# Shaping a nanobody against a fungal Y3-like protein

The target is a glycan binding protein Y3-like domain-containing protein from the rust fungus Cronartium quercuum f. sp. fusiforme. The binding site lies mostly on its β-strands and extends to the tail of the chain.

Target sequence: MSFNIRNLVILSFALFAYVYGKCRTSGATYGTPANRARASQALQSVCAELAGTYGASETKSTCRDSPENVRFNFVLQHVKNGQRVIDANECMDGMNKEITGCNQGGDTTYTNWRYSVDPNTGLCQ

Starting nanobody: QVQLVESGGGLVRPGGSLRLSCAASGSIHYILSMGWYRQAPGKQRELVARIEIFGDIIYADSVKGRFTISRDNAKNAVYLQMNSLKPEDTAVYYCNAKFIARRSLEYWGQGTQVTVSS

Computed backbone of the complex, before any changes:
């Protein structure tokens, strides 16, 4: 909540890390704010598909089109050994942080899970 | 469509080495992962090694230290260096690739025979 004081500017790089997560710095954006919101709105169906059991280092992915000639690539990875289950709510929370935090796509690891959401020009395969 | 073509199988004595290659061709966009599975007669197909999109590599316990998987992203190819081969490594080896798509998109090669025998 107190992220956005001039302390953003004068504070240490650690506070900038809190504000910016692991954002991509090149490539396509989500387009308009409305289209970025479409990526967040897609998460219910995306995470219904991606939730479930993952083995060690296993990745699963899906893709969604949008009306602005930008597709959204979603990749989820279990980053630890052994099996682990993720439910849809945890999936949506992690994915949405990447969407809302990073305009050109985000890719952040939280403890057990790596979340990647990456807009690309064009349509899904 | 995507096609996976394996090569490099054959007959080798115990302790020998082989290098398998698999190249993906066709309409290739984003590869999520590529790897190798094997199936011996009367057994279920099992993972041997795979590389995930972010670079993580997974080996079956039975091949760790003997097999090395690698990838050439420019060629959409994956390789399996198999050293210190044992008779129990005898199987058909299948290349597998998964792609980022609207729906789960997974392809298998036709397989290449590896036989380890005196």
């Amino acid at each position: 909540m107190s992220f956005n004081i001039r302390n953003l500017v004068i504070l240490s790089f650690a506070l900038f890390a809190y504000v910016y997560g692991k954002c991509r710095t090149s490539g396509a954006t989500y387009g308009t704010p409305a289209n970025r919101a479409r990526a967040s709105q897609a998460l219910q169906s995306v995470c219904a598909e991606l939730a479930g059991t993952y083995g060690a280092s296993e990745t699963k992915s899906t893709c969604r089109d949008s009306p602005e000639n930008v597709r959204f690539n979603f990749v989820l990875q279990h980053v630890k050994n052994g099996q682990r289950v993720i439910d849809a709510n945890e999936c949506m929370d992690g994915m949405n942080k990447e969407i809302t935090g990073c305009n050109q796509g985000g890719d952040t690891t939280y403890t057990n899970w790596r979340y990647s959401v990456d807009p690309n020009t064009g349509l899904c395969q | 469509q995507v096609q996976l073509v394996e090569s490099g199988g054959g007959l080798v004595r115990p302790g020998g080495s082989l290098r398998l290659s698999c190249a993906a061709s066709g309409s290739i966009h984003y590869i999520l992962s590529m790897g190798w599975y094997r199936q011996a007669p009367g057994k279920q197909r099992e993972l041997v090694a795979r590389i995930e999109i972010f670079g993580d590599i997974i080996y079956a316990d039975s091949v760790k230290g003997r097999f090395t998987i690698s990838r050439d992203n420019a060629k959409n190819a994956v390789y399996l260096q198999m050293n210190s081969l044992k008779p129990e490594d005898t199987a058909v080896y299948y290349c597998n690739a998964k792609f980022i798509a609207r729906r789960s998109l997974e392809y298998w090669g036709q397989g290449t025979q590896v036989t380890v025998s005196s």

Residues are numbered sequentially along each chain, without an antibody numbering scheme. All structures and binding effects here were computed, not measured. Each variant was built on, and compared with, the best design so far, called the baseline.

## CDR2 and CDR3 on the strands

F54W changed a CDR2 phenylalanine that lay against the target's Val75, Gln77 and Arg114. The outcome was a predicted gain in binding, and this variant became the baseline. Trp54 kept those neighbors and added the target's Ser116, so the larger ring probably covered more of the sheet.

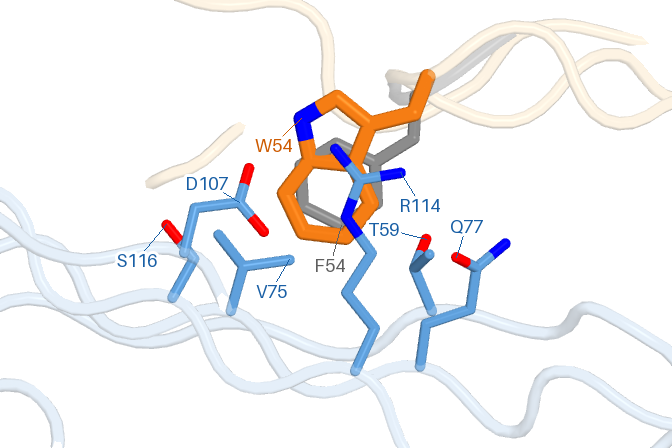
F54W, with the old side chain gray, the new one orange, and target residues including Val75, Gln77, Arg114 and Ser116 blue. Dashes in these pictures mark polar contacts in a single prediction; the text counts only contacts that most of the models share.

I100L altered a CDR3 isoleucine resting on the target's Ser61 and Asn73. This variant was predicted to bind more weakly than the baseline and was dropped. Leucine held on to Asn73 but lost Ser61, suggesting that isoleucine's branch near the backbone fitted this spot better.

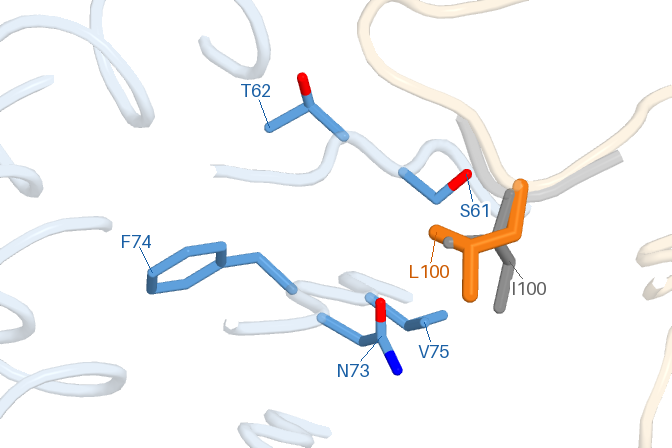
I100L beside the target's Ser61, Asn73 and Val75.

F99P/R102L changed two CDR3 residues. Phe99 only brushed the target's Ser61, while Arg102 formed a salt bridge with Asp65, lay against Cys124 and hydrogen-bonded through its backbone to Thr62 and Gln125. The pair hurt predicted binding badly and was discarded. No reliable pose emerged. Leucine cannot make the salt bridge and proline may have distorted the loop, but their effects could not be separated.

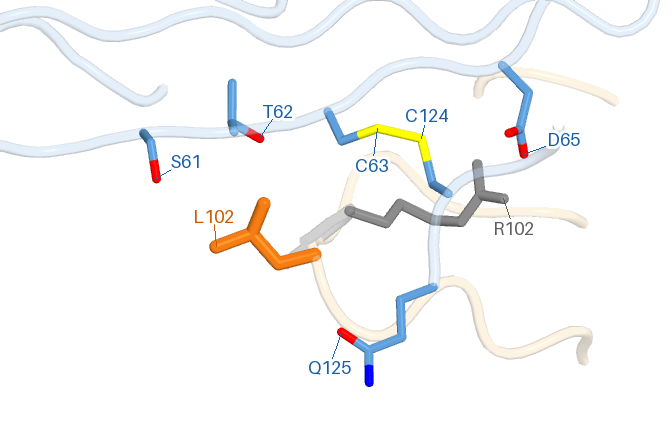
R102L with the target's Thr62, Asp65, Cys124 and Gln125.

## CDR1, from the tail to the sheet

S27F replaced a CDR1 serine whose backbone hydrogen-bonded to the target's terminal Gln125. The change strengthened the modelled interaction and was kept. Phe27 made only that same bond, but the binder's His29 gained hydrogen bonds to the target's Arg71 and Gln125, while its Leu32 slipped off Val75. The benefit may have come indirectly, through a repositioned loop.

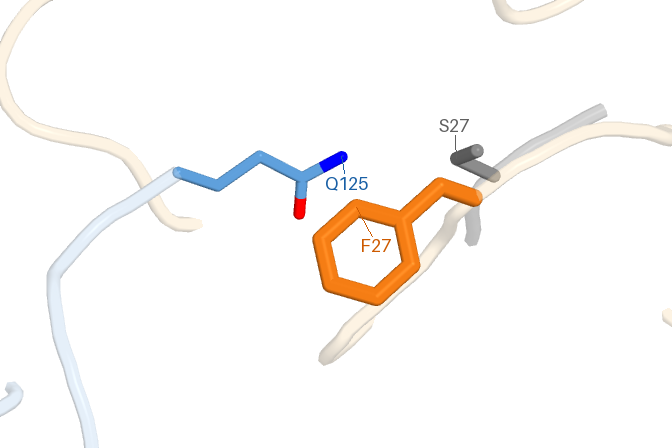
S27F next to the target's Gln125.

L32F swapped a CDR1 leucine nestled against the target's Thr59, Lys60 and Ser61. When it was introduced, the predicted complex was far weaker, so leucine stayed. The variant had no dependable placement on the target. A rigid aromatic ring may have been too bulky here.

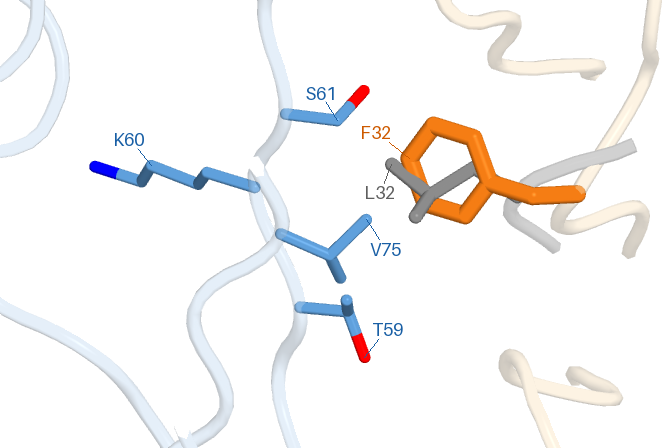
L32F with the target's Thr59, Lys60, Ser61 and Val75.

## Around the target's Thr59

K98R changed a CDR3 lysine with no consistent target contact. In the model, it left the binder about as good at binding as before, and it was not adopted. Arginine just grazed the target's Glu58 and Thr59, apparently too lightly to matter.

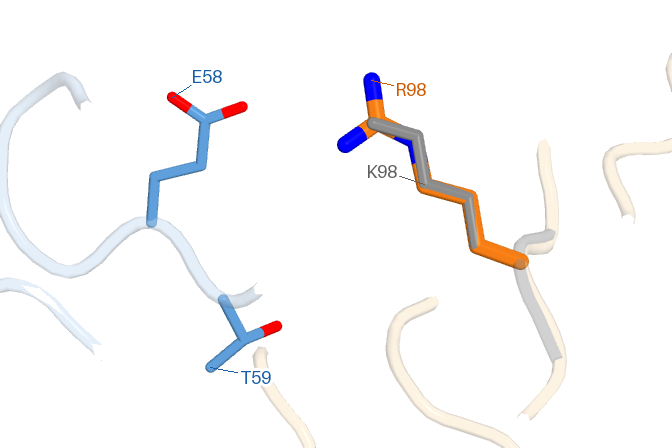
K98R near the target's Glu58 and Thr59, with the old binder laid onto the new pose.

E52S shortened a CDR2 glutamate that touched the target's Ser57 and Thr59 and hydrogen-bonded to Thr59, including its backbone. The outcome was a large predicted loss of binding, and the baseline stood. The pose became uncertain. Serine can form hydrogen bonds, but it was probably too short to reach these partners.

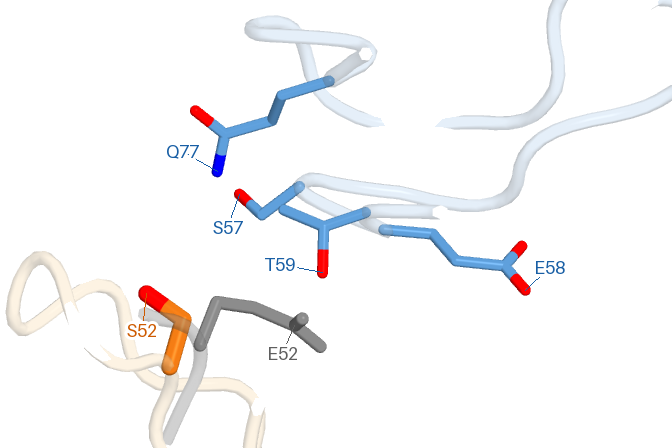
E52S laid onto the earlier design's pose, with the target's Ser57, Glu58 and Thr59.

E52M put methionine in place of that same Thr59-bonded glutamate. This variant was expected to bind far more weakly than the baseline and was set aside. It too lacked a trustworthy pose. Methionine has similar length but no carboxylate, so the two substitutions together suggested a need for both reach and strong hydrogen-bond acceptors.

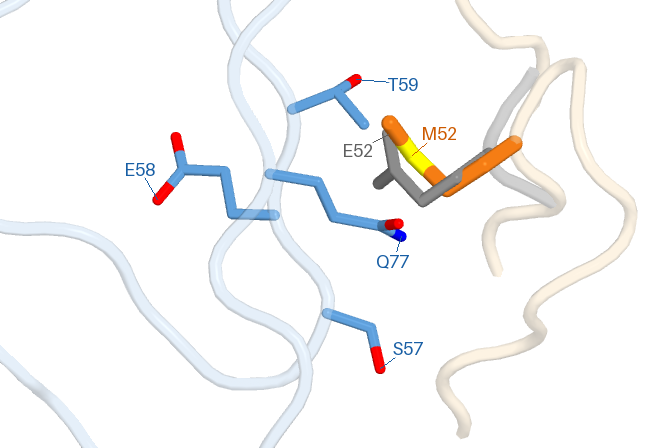
E52M laid onto the earlier design's pose, with the target's Ser57, Glu58 and Thr59.

## The CDR3 rim and the CDR1 contacts

R103F exchanged a CDR3 arginine that only skimmed the target's helical Glu49. It made no real difference to predicted binding and was not carried forward. Phe103 found no lasting partner, and the neighboring Arg102 lost its contacts with the target's Cys124. Neither the charge at 103 nor those contacts seemed essential.

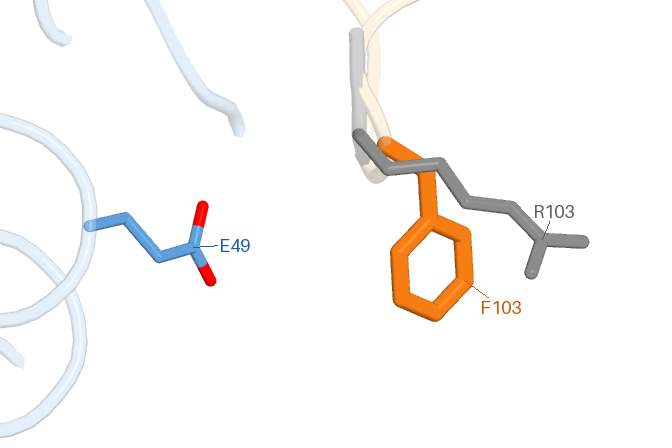
R103F near the target's Glu49.

L32Q placed a polar side chain where the binder's leucine met the target's Thr59, Lys60 and Ser61. It sharply weakened the modelled interaction and was rejected. No convincing pose was found. Glutamine is close to leucine in size, so this spot likely needed nonpolar character as well as fit.

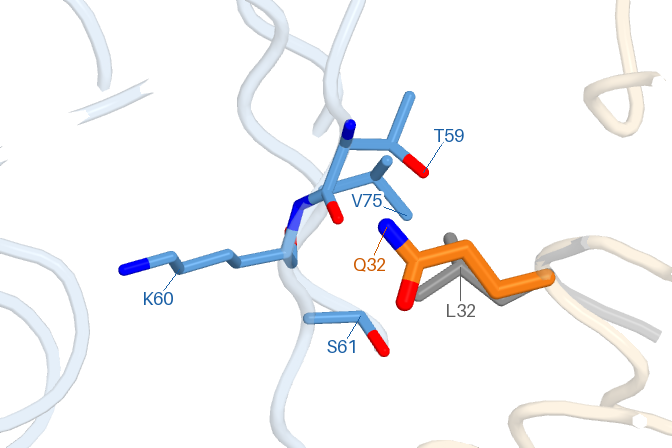
L32Q laid onto the earlier design's pose, with the target's Thr59, Lys60, Ser61 and Val75.

Y30K/I58V combined changes in CDR1 and CDR2. Tyr30 lightly touched the target's Arg71, Asn73, Asn120 and Gln125, and Ile58 leaned on Ser57. With both introduced, the predicted complex was tighter, making this the baseline. Lys30 merely brushed Gln125 and Val58 brushed Ala56 and Ser57, while the binder's Leu32 regained Val75. Trimming the rim may have let the center settle, though neither change could be credited alone.

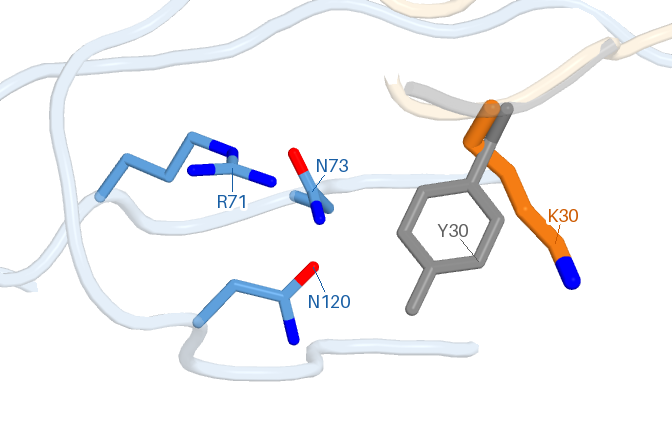
Y30K with the target's Arg71, Asn73 and Asn120.

F27S/W54F restored two starting residues. Phe27 had bonded through its backbone to the target's Gln125, and Trp54 had covered Val75, Gln77, Arg114 and Ser116. In the model, the pair left the binder worse at binding, so Phe27 and Trp54 remained. The smaller residues kept those contacts, but the binder's His29 lost hydrogen bonds to Leu123 and Gln125, and its Glu52 left Ser57. Reaching Ser116 therefore could not fully explain tryptophan's earlier advantage, and the larger rings may also have helped position their neighbors.

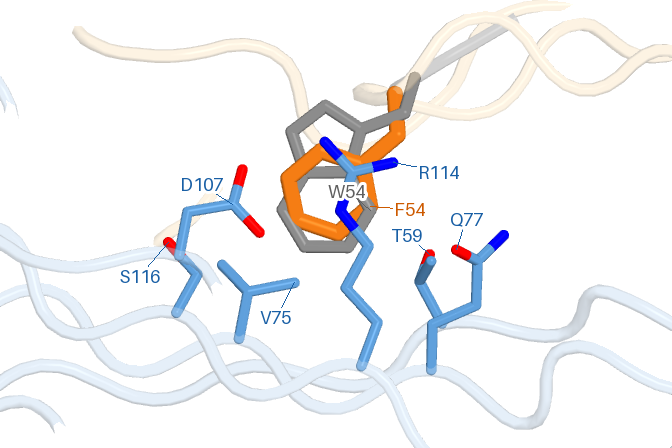
W54F over the target's Val75, Gln77, Arg114 and Ser116.

## CDR3 between the strand and the tail

K98R/F99I changed Lys98, still without a regular partner, and Phe99, which grazed the target's Ser61 and Gln125. The outcome was a predicted gain in binding, and both changes entered the baseline. Arg98 hydrogen-bonded to the target's Thr59 backbone, and Ile99 settled against Gln125 as the binder's Leu105 lost that contact. K98R alone had been neutral on an earlier baseline, so Ile99 may have helped directly or by positioning the arginine. It was never tested alone.

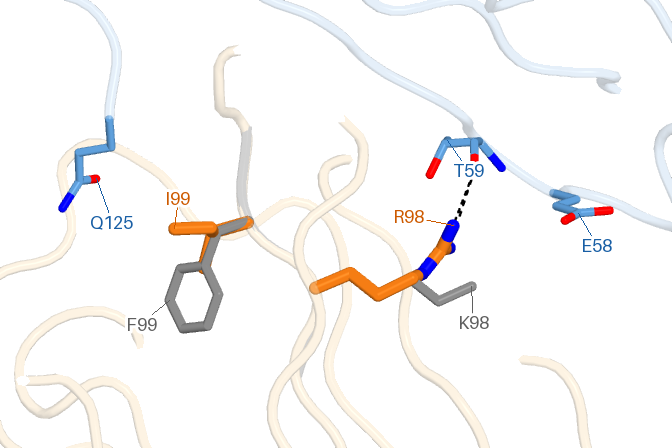
K98R/F99I with the target's Glu58, Thr59 and Gln125.

A101Q enlarged a CDR3 alanine that paired backbone to backbone with the target's Cys63 and touched Gln125. This variant was predicted to bind far more weakly than the baseline and was dropped. Gln101 lost the pairing and only skimmed both residues, while the binder's Phe27 and His29 lost their bonds to Gln125. New contacts from its Arg50, Glu52 and Val58 to the target's Ala56 and Thr59 did not compensate. The longer side chain probably pushed the binder away from the tail.

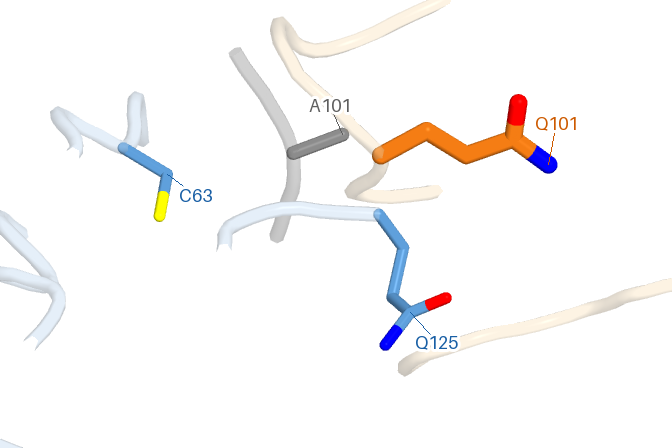
A101Q between the target's Cys63 and Gln125.

A101S added only a hydroxyl to that alanine beside the target's Cys63 and Gln125. It left predicted binding essentially unchanged, so alanine stayed. Serine preserved the backbone pairing and the Gln125 contact, suggesting that small size mattered more here than polarity.

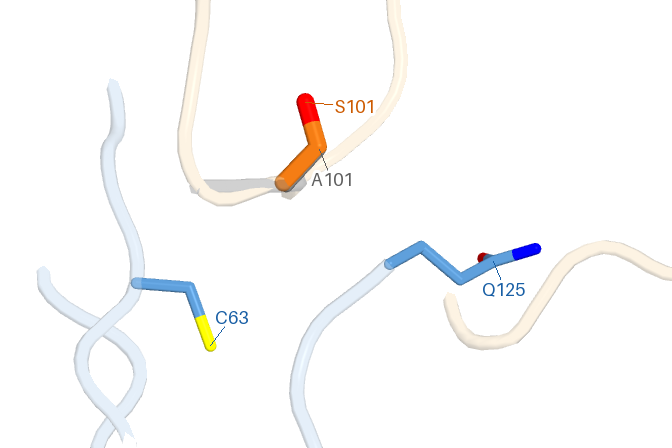
A101S between the target's Cys63 and Gln125.

## Along CDR1

I28Y/L32S changed Ile28, in faint contact with the target's Gln125, and Leu32, seated against Thr59, Lys60, Ser61 and Val75. The pair greatly weakened the modelled interaction and was not kept. The binder could not be placed with confidence. Losing leucine was a plausible cause given the other variants at 32, but Tyr28 may have contributed.

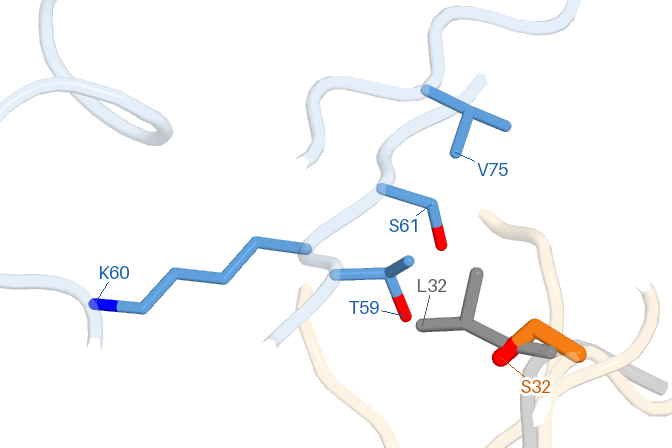
L32S laid onto the earlier design's pose, with the target's Thr59, Lys60, Ser61 and Val75.

## What this target wants

The best design came from the K98R/F99I variant and carried S27F/Y30K/F54W/I58V/K98R/F99I. It had a confidently modelled interface and was predicted to bind far better than the starting nanobody.

Final sequence: QVQLVESGGGLVRPGGSLRLSCAASGFIHKILSMGWYRQAPGKQRELVARIEIWGDIVYADSVKGRFTISRDNAKNAVYLQMNSLKPEDTAVYYCNARIIARRSLEYWGQGTQVTVSS

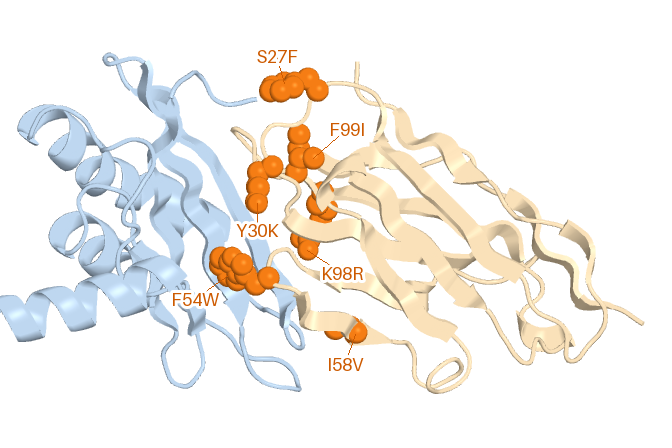
The whole final complex, with the target pale blue, the binder pale orange and side chains that differ from the start as orange spheres.

On the target's strands, the predictions favor a close nonpolar fit: binder Leu32 against Thr59 through Ser61 and Val75, Ile100 against Ser61 and Asn73, and a broad tryptophan at 54 over Val75, Gln77, Arg114 and Ser116. They also favor a long hydrogen-bond acceptor, Glu52, facing the target's Thr59.

Toward the tail, they favor a small residue at binder position 101, alanine or serine, that lets the backbone pair with the target's Cys63. Arg102 appears worth keeping for its salt bridge to Asp65, although it was never changed alone. Phe27 is favored too, possibly because it helps His29 meet the target's Arg71 and Gln125. Lys30 with Val58 and Arg98 with Ile99 are supported only as pairs, while position 103 looks tolerant.

The predictions argue against aromatic or polar replacements at 32, short or nonpolar ones at 52, leucine at 100, a long side chain at 101, and Pro99 combined with Leu102.